# Mutating an antibody Fv against a bacterial cold-shock protein

An arginine stands out on a loop of the target, a bacterial cold-shock protein, with a glutamate beside it and a patch of aromatic side chains nearby. The binder is an antibody Fv modelled across this site. All structures and binding outcomes here are computational estimates, and none has been measured.

Target sequence: MSQGTVKWFNPAKGYGFITPDEGGTDVFVHFSALDASLTRNGERNLAEGQRVEFQIISGQKGPQAEQVQLV

Starting Fv: VH: EVQLVQSGAEVKKPGSSVKVSCKASGGTSDNYIISWVRQAPGQGLEWMGGILPILDKTNYAQKFQGRVTITADESTSTAYMELSSLRSEDTAVYYCARISFKGTRLYKESWGQGTLVTVSS VL: NFMLTQPHSVSESPGKTVTISCTRSSGSIGKDEVYWYQQRPGSAPTTVIYRDDERPSGVPDRFSGSIDSSSNSASLTISGLKTEDEADYYCQSLGGNVISKVFGGGTKLTVL

HC and LC mark the binder's heavy and light chains, each numbered sequentially and not by an antibody scheme. At the start, target R44 forms a salt bridge with LC D32, while target E43 pairs with HC R105 and LC R51. Target F31 is surrounded by HC F101, T104 and L106 and LC V98. Each trial is compared with the baseline, the best design so far.

## Trial 1: LC E33A+R51K

LC E33A+R51K is expected to enhance affinity. In CDR-L1, E33 only grazes target G42 and E43, and alanine makes no lasting contact. In CDR-L2, K51 keeps the salt bridge to target E43. Elsewhere, LC L94 settles against target R44, and LC G95 gains a backbone hydrogen bond to it.

Removing a carboxylate near target E43 may relieve repulsion, though neither mutation is tested alone. Both enter the baseline.

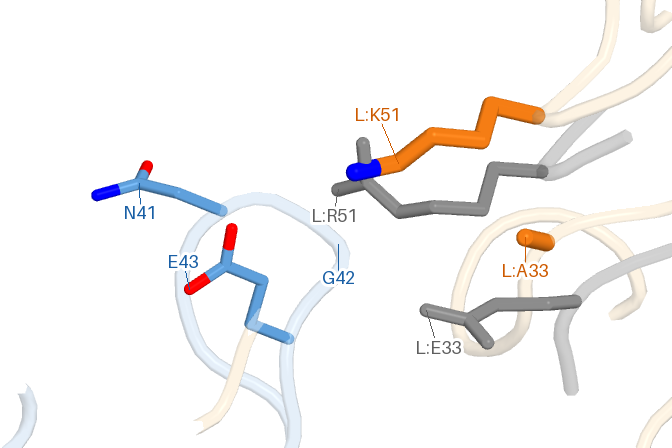
LC R51K+E33A near target N41, G42 and E43, with old side chains gray, new ones orange and target residues blue. In every panel, a dashed line is a polar contact in that particular model; the text counts only contacts that most of the models share.

## Trial 2: HC R105E + LC N97E

Computed binding goes down sharply with HC R105E + LC N97E. In the baseline, R105 of CDR-H3 forms a salt bridge with target E43, and N97 of CDR-L3 brushes target S32, L34 and R44. The variant cannot be placed reliably, so its contacts are unknown. Turning a partner of target E43 into a like charge is a plausible cause, but the LC mutation may contribute. Neither is kept.

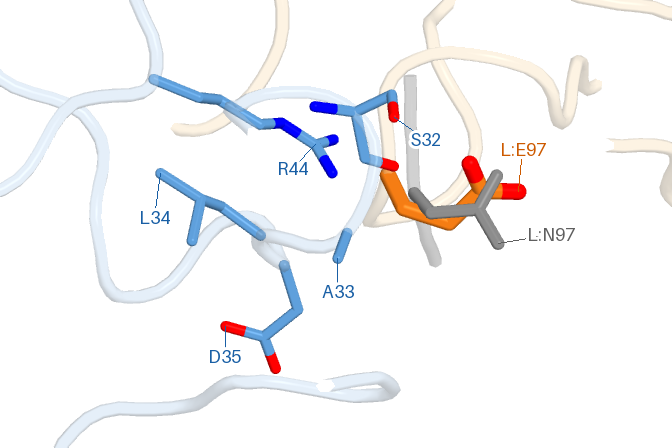
LC N97E overlaid on the baseline pose, near target S32, A33, L34, D35 and R44.

## Trial 3: HC F101Y+T104V

HC F101Y+T104V, both in CDR-H3, is predicted to stabilize the complex. Tyrosine rests on target H30 and F31 as phenylalanine does. Valine retains threonine's contacts with target F9, P11 and F31 and its main-chain hydrogen bond with P11. It gives up a hydrogen bond to target E43 and instead lies against E43 and N45.

Replacing a hydroxyl with a methyl preserves the branched shape and probably suits this partly nonpolar pocket, although the tyrosine may share the credit. Both mutations carry forward.

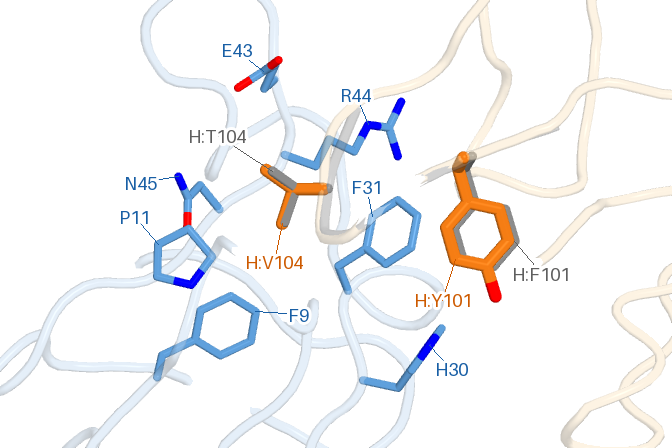
HC T104V+F101Y with target F9, P11, H30, F31, E43, R44 and N45.

## Trial 4: HC K102Y

With HC K102Y, predicted affinity falls. This CDR-H3 position is peripheral: lysine skims target A12, and tyrosine skims P11 and A12. The larger changes involve its neighbors, as HC Y101 leaves target H30, and HC V104 and R105 lose their packing and salt bridge, respectively, with target E43.

New contacts from HC N31 to target H30 and F31, and from LC V98 to target R44, apparently do not compensate. The ring may shift how the loop sits. The baseline keeps lysine.

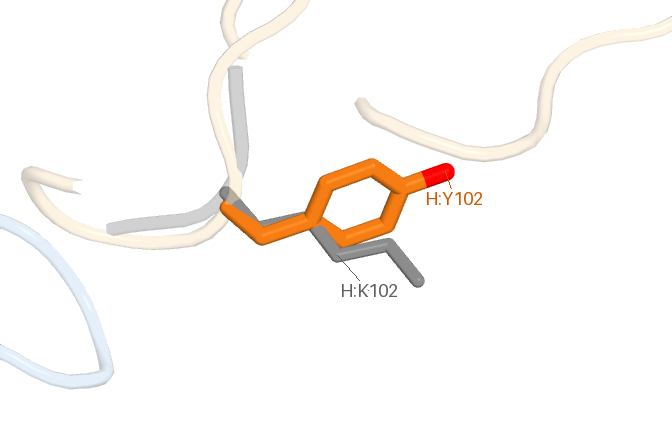
HC K102Y, with no target residue close enough to be drawn.

## Trial 5: LC A33K

LC A33K is predicted to be advantageous. Alanine hardly reaches target G42, whereas the longer lysine lies against it. A positive charge may also suit the neighborhood of target E43, though no salt bridge appears. That reading fits the progression at this position from glutamate through alanine to lysine. LC K33 joins the baseline.

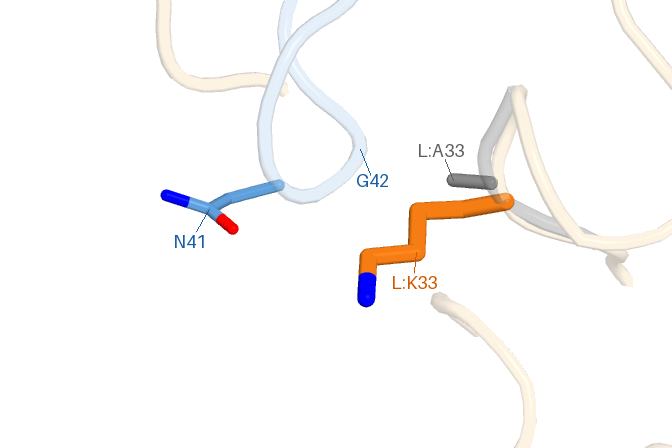
LC A33K beside target N41 and G42.

## Trial 6: HC V104L + LC D32N

HC V104L + LC D32N is expected to reduce affinity greatly. Leucine touches the same target residues as valine but loses the main-chain hydrogen bond with target P11. The bond between HC G103 and target A12 also disappears, as does the contact of HC L106 with target F31. In CDR-L1, N32 offers target R44 a hydrogen bond in place of a salt bridge.

The larger leucine may lift CDR-H3, and the neutral amide probably holds arginine less firmly. The two effects cannot be separated, and both mutations are dropped.

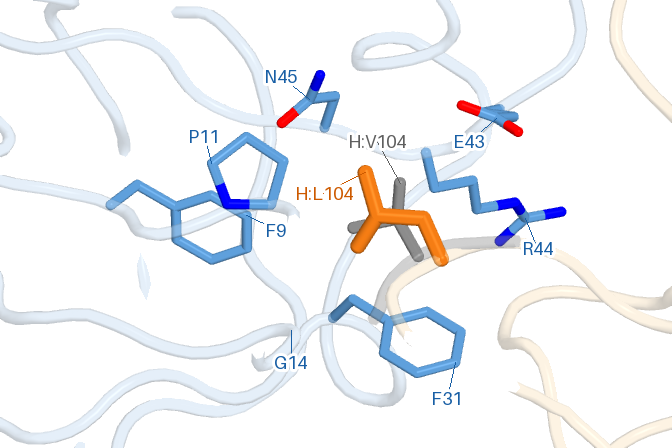
HC V104L among target F9, P11, G14, F31, E43, R44 and N45.

## Trial 7: HC L106P+Y107T

HC L106P+Y107T is predicted to be tolerated, with little net change. Proline loses leucine's contact with target F31, and the next CDR-H3 position has no stable target contact as either tyrosine or threonine. HC Y101 leaves target H30 while HC N31 gains a hydrogen bond to it, and LC G95 loses its bond to target R44. The contacts do not readily explain why these losses cost so little. The baseline is unchanged.

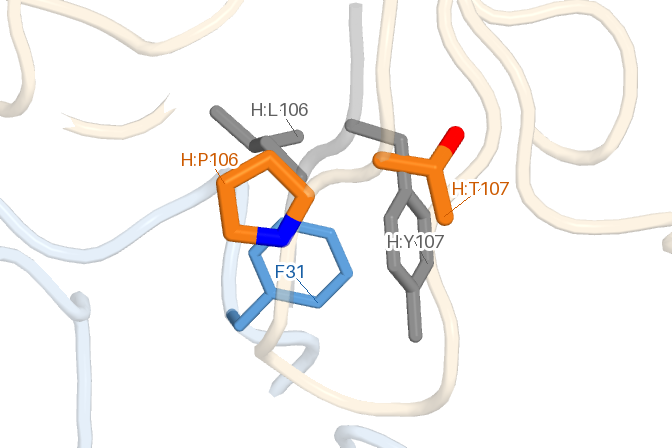
HC L106P+Y107T with target F31.

## Trial 8: HC G103Y

Predicted affinity falls steeply with HC G103Y. In the baseline, this CDR-H3 glycine shares a main-chain hydrogen bond with target A12. The tyrosine variant yields no trustworthy arrangement on the target. Glycine may permit a close approach or a backbone turn that a bulky residue cannot match, and it stays.

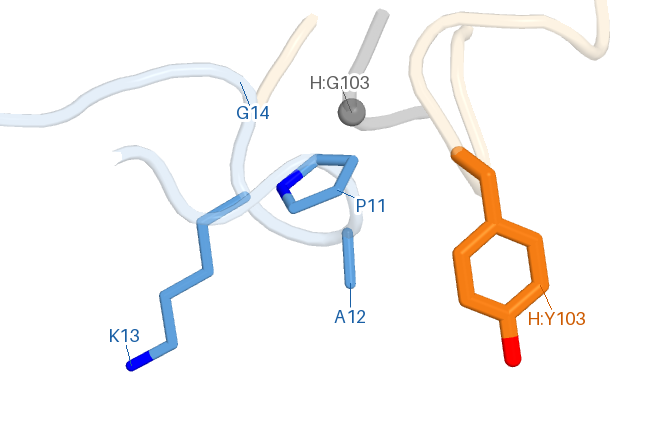
HC G103Y near target P11, A12, K13 and G14.

## Trial 9: HC L55F+K57N

The CDR-H2 pair HC L55F+K57N is predicted to destabilize the complex. Phenylalanine preserves leucine's contacts with target F28 and H30. Asparagine, however, loses lysine's hydrogen bonds to target S32 and its salt bridge with target E66, and only grazes Q64.

LC V98 gains a main-chain bond with target S32, while HC G103 and LC G96 lose theirs to target A12 and R44. Losing the long, charged lysine seems the likelier cause, but it is not isolated. The pair is set aside.

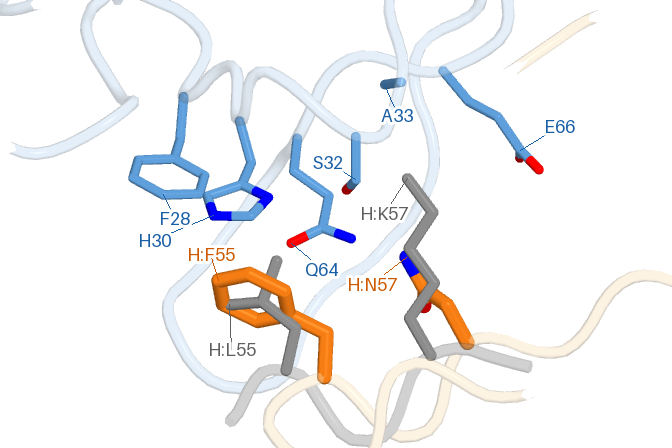
HC L55F+K57N with target F28, H30, S32, A33, Q64 and E66.

## Trial 10: LC L94D

Computed binding goes down with LC L94D. This CDR-L3 position trades nonpolar contact with target R44 for a salt bridge, and HC N31 gains hydrogen bonds to target K13 and H30. Meanwhile, HC Y101, G103 and L106 lose their respective contacts with target H30, A12 and F31.

Target R44 already pairs with LC D32, so another carboxylate may add too little to repay its desolvation and the disturbance to CDR-H3. The mutation is not retained.

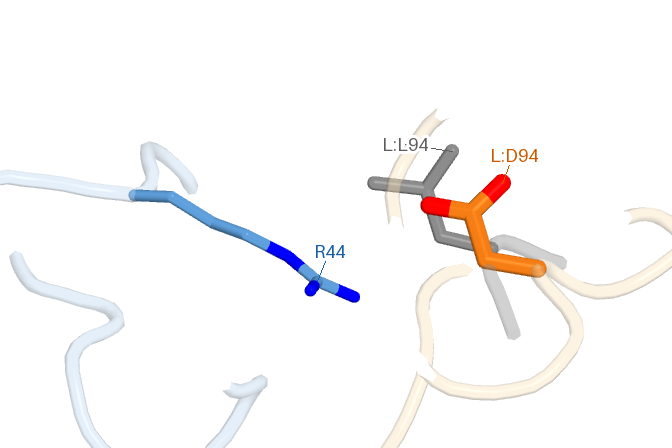
LC L94D beside target R44.

## Trial 11: HC V104R

HC V104R is predicted to be severely damaging. Valine fits among target F9, P11, F31, E43 and N45, whereas the arginine variant has no dependable pose. Although target E43 offers an opposite charge, the pocket probably cannot house such a long side chain. A size limit would also fit trial 6, where leucine is one of the mutations. Valine remains.

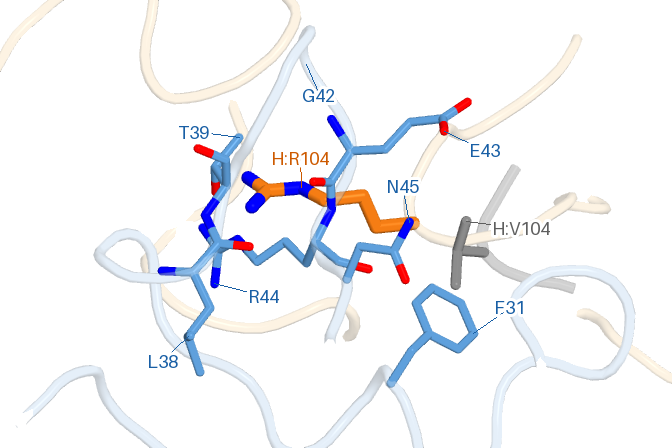
HC V104R overlaid on the baseline pose, with target F31, L38, T39, G42, E43, R44 and N45.

## Trial 12: HC K57Y+L106E

HC K57Y+L106E is expected to reduce affinity by a wide margin. It removes the lysine that engages target S32 and E66 and puts a charge where leucine meets target F31. The modelled complex is too uncertain to show new contacts. Either mutation could be responsible, although both trials that replace HC K57 fare poorly, while HC L106 is replaced without evident cost in trial 7. The baseline stands.

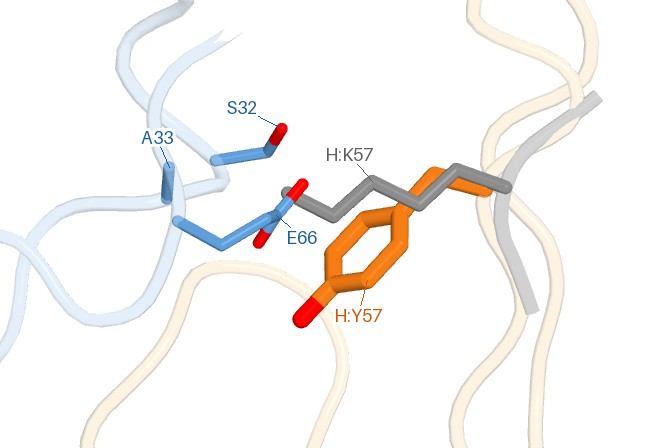
HC K57Y overlaid on the baseline pose, near target S32, A33 and E66.

## Trial 13: LC K31R

Predicted affinity holds about level with LC K31R. In CDR-L1, lysine lightly touches target A36, S37, T39 and G42, and arginine makes firmer contact with A36 and T39. The main-chain bond between HC G103 and target A12 is lost, perhaps offsetting that gain. Arginine is not carried forward.

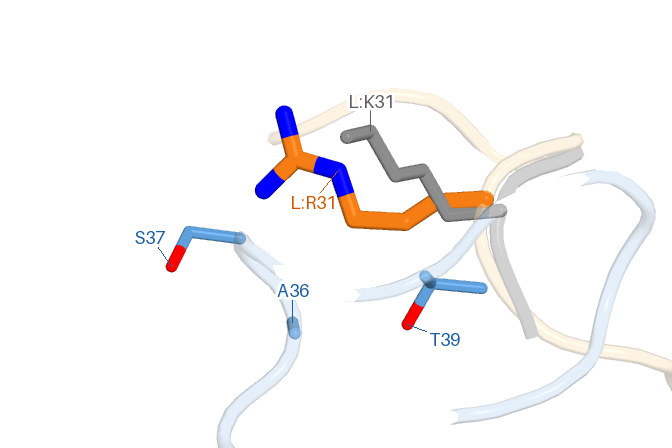
LC K31R near target A36, S37 and T39.

## Trial 14: LC K31S+G96S

LC K31S+G96S leaves computed binding essentially unchanged. LC S31 only brushes target T39 and G42. In CDR-L3, S96 keeps the backbone hydrogen bond to target R44, which evidently does not require glycine. HC G103 again loses its bond with target A12. Both LC positions appear to accept a small polar residue, but the baseline stays as it is.

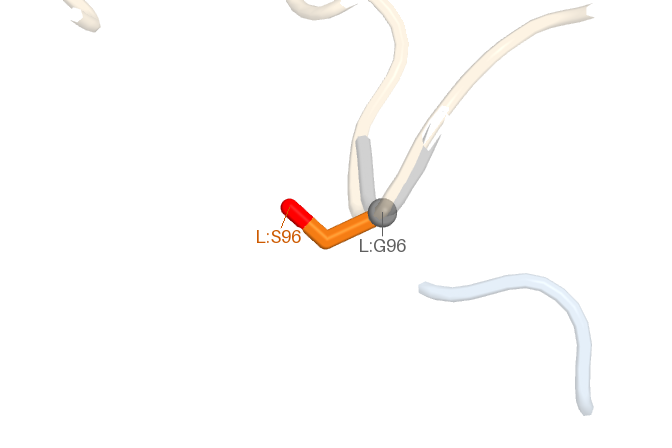
LC G96S, with no target residue near enough to be shown.

## Trial 15: LC L94I

With LC L94I, predicted affinity rises. Isoleucine makes less contact with target R44 than leucine does, so the direct contact does not explain the gain. Elsewhere, LC D32 acquires a hydrogen bond to target T39. The branched side chain may adjust the neighboring loops while preserving the nonpolar character that aspartate lacks. LC I94 enters the baseline.

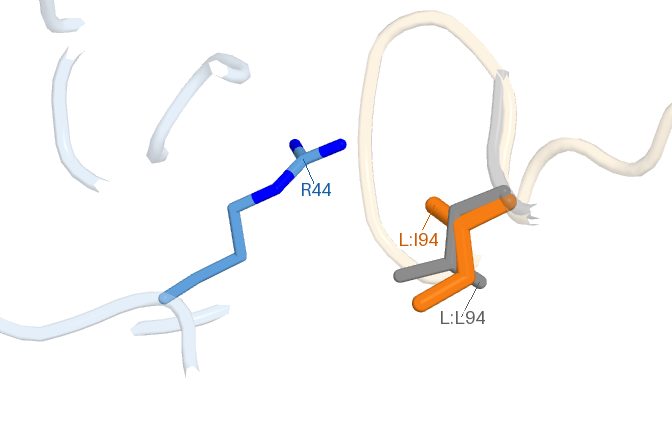
LC L94I beside target R44.

## The final design: HC F101Y+T104V with LC E33K+R51K+L94I

The design from trial 15 is the best overall. Its predicted binding is far better than that of the starting Fv, and its interface is modelled with confidence.

Final Fv: VH: EVQLVQSGAEVKKPGSSVKVSCKASGGTSDNYIISWVRQAPGQGLEWMGGILPILDKTNYAQKFQGRVTITADESTSTAYMELSSLRSEDTAVYYCARISYKGVRLYKESWGQGTLVTVSS VL: NFMLTQPHSVSESPGKTVTISCTRSSGSIGKDKVYWYQQRPGSAPTTVIYKDDERPSGVPDRFSGSIDSSSNSASLTISGLKTEDEADYYCQSIGGNVISKVFGGGTKLTVL

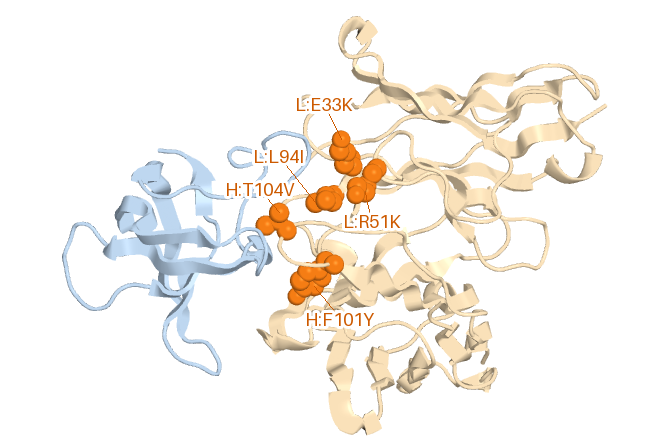
The whole final complex, with the target pale blue, the binder pale orange and side chains that differ from the start as orange spheres.

## What the predictions favor for this target

At the aromatic patch, the predictions favor a compact, branched residue at HC 104, with valine lying against target F9, P11 and F31 and bonding to the P11 backbone. They also favor glycine at HC 103. An aromatic ring at HC 101 covers target H30 and F31, supported by nonpolar HC L52, L55 and L106 and LC V98.

Around this patch, the preferred designs match the target's charges. HC K57 meets target E66 and S32, HC R105 and LC K51 meet target E43, and LC K33 lies against target G42. Target R44 takes a salt bridge from LC D32 and backbone hydrogen bonds from LC G95 and G96, with a nonpolar residue at LC 94, preferably isoleucine. LC 31 and 96 and HC 106 and 107 allow some variation.

The predictions argue against tyrosine at HC 102 or 103, long side chains at HC 104 and an extra acid at LC 94. On the less certain evidence of paired mutations, they also discourage removing or reversing the charges of HC K57, HC R105 and LC D32.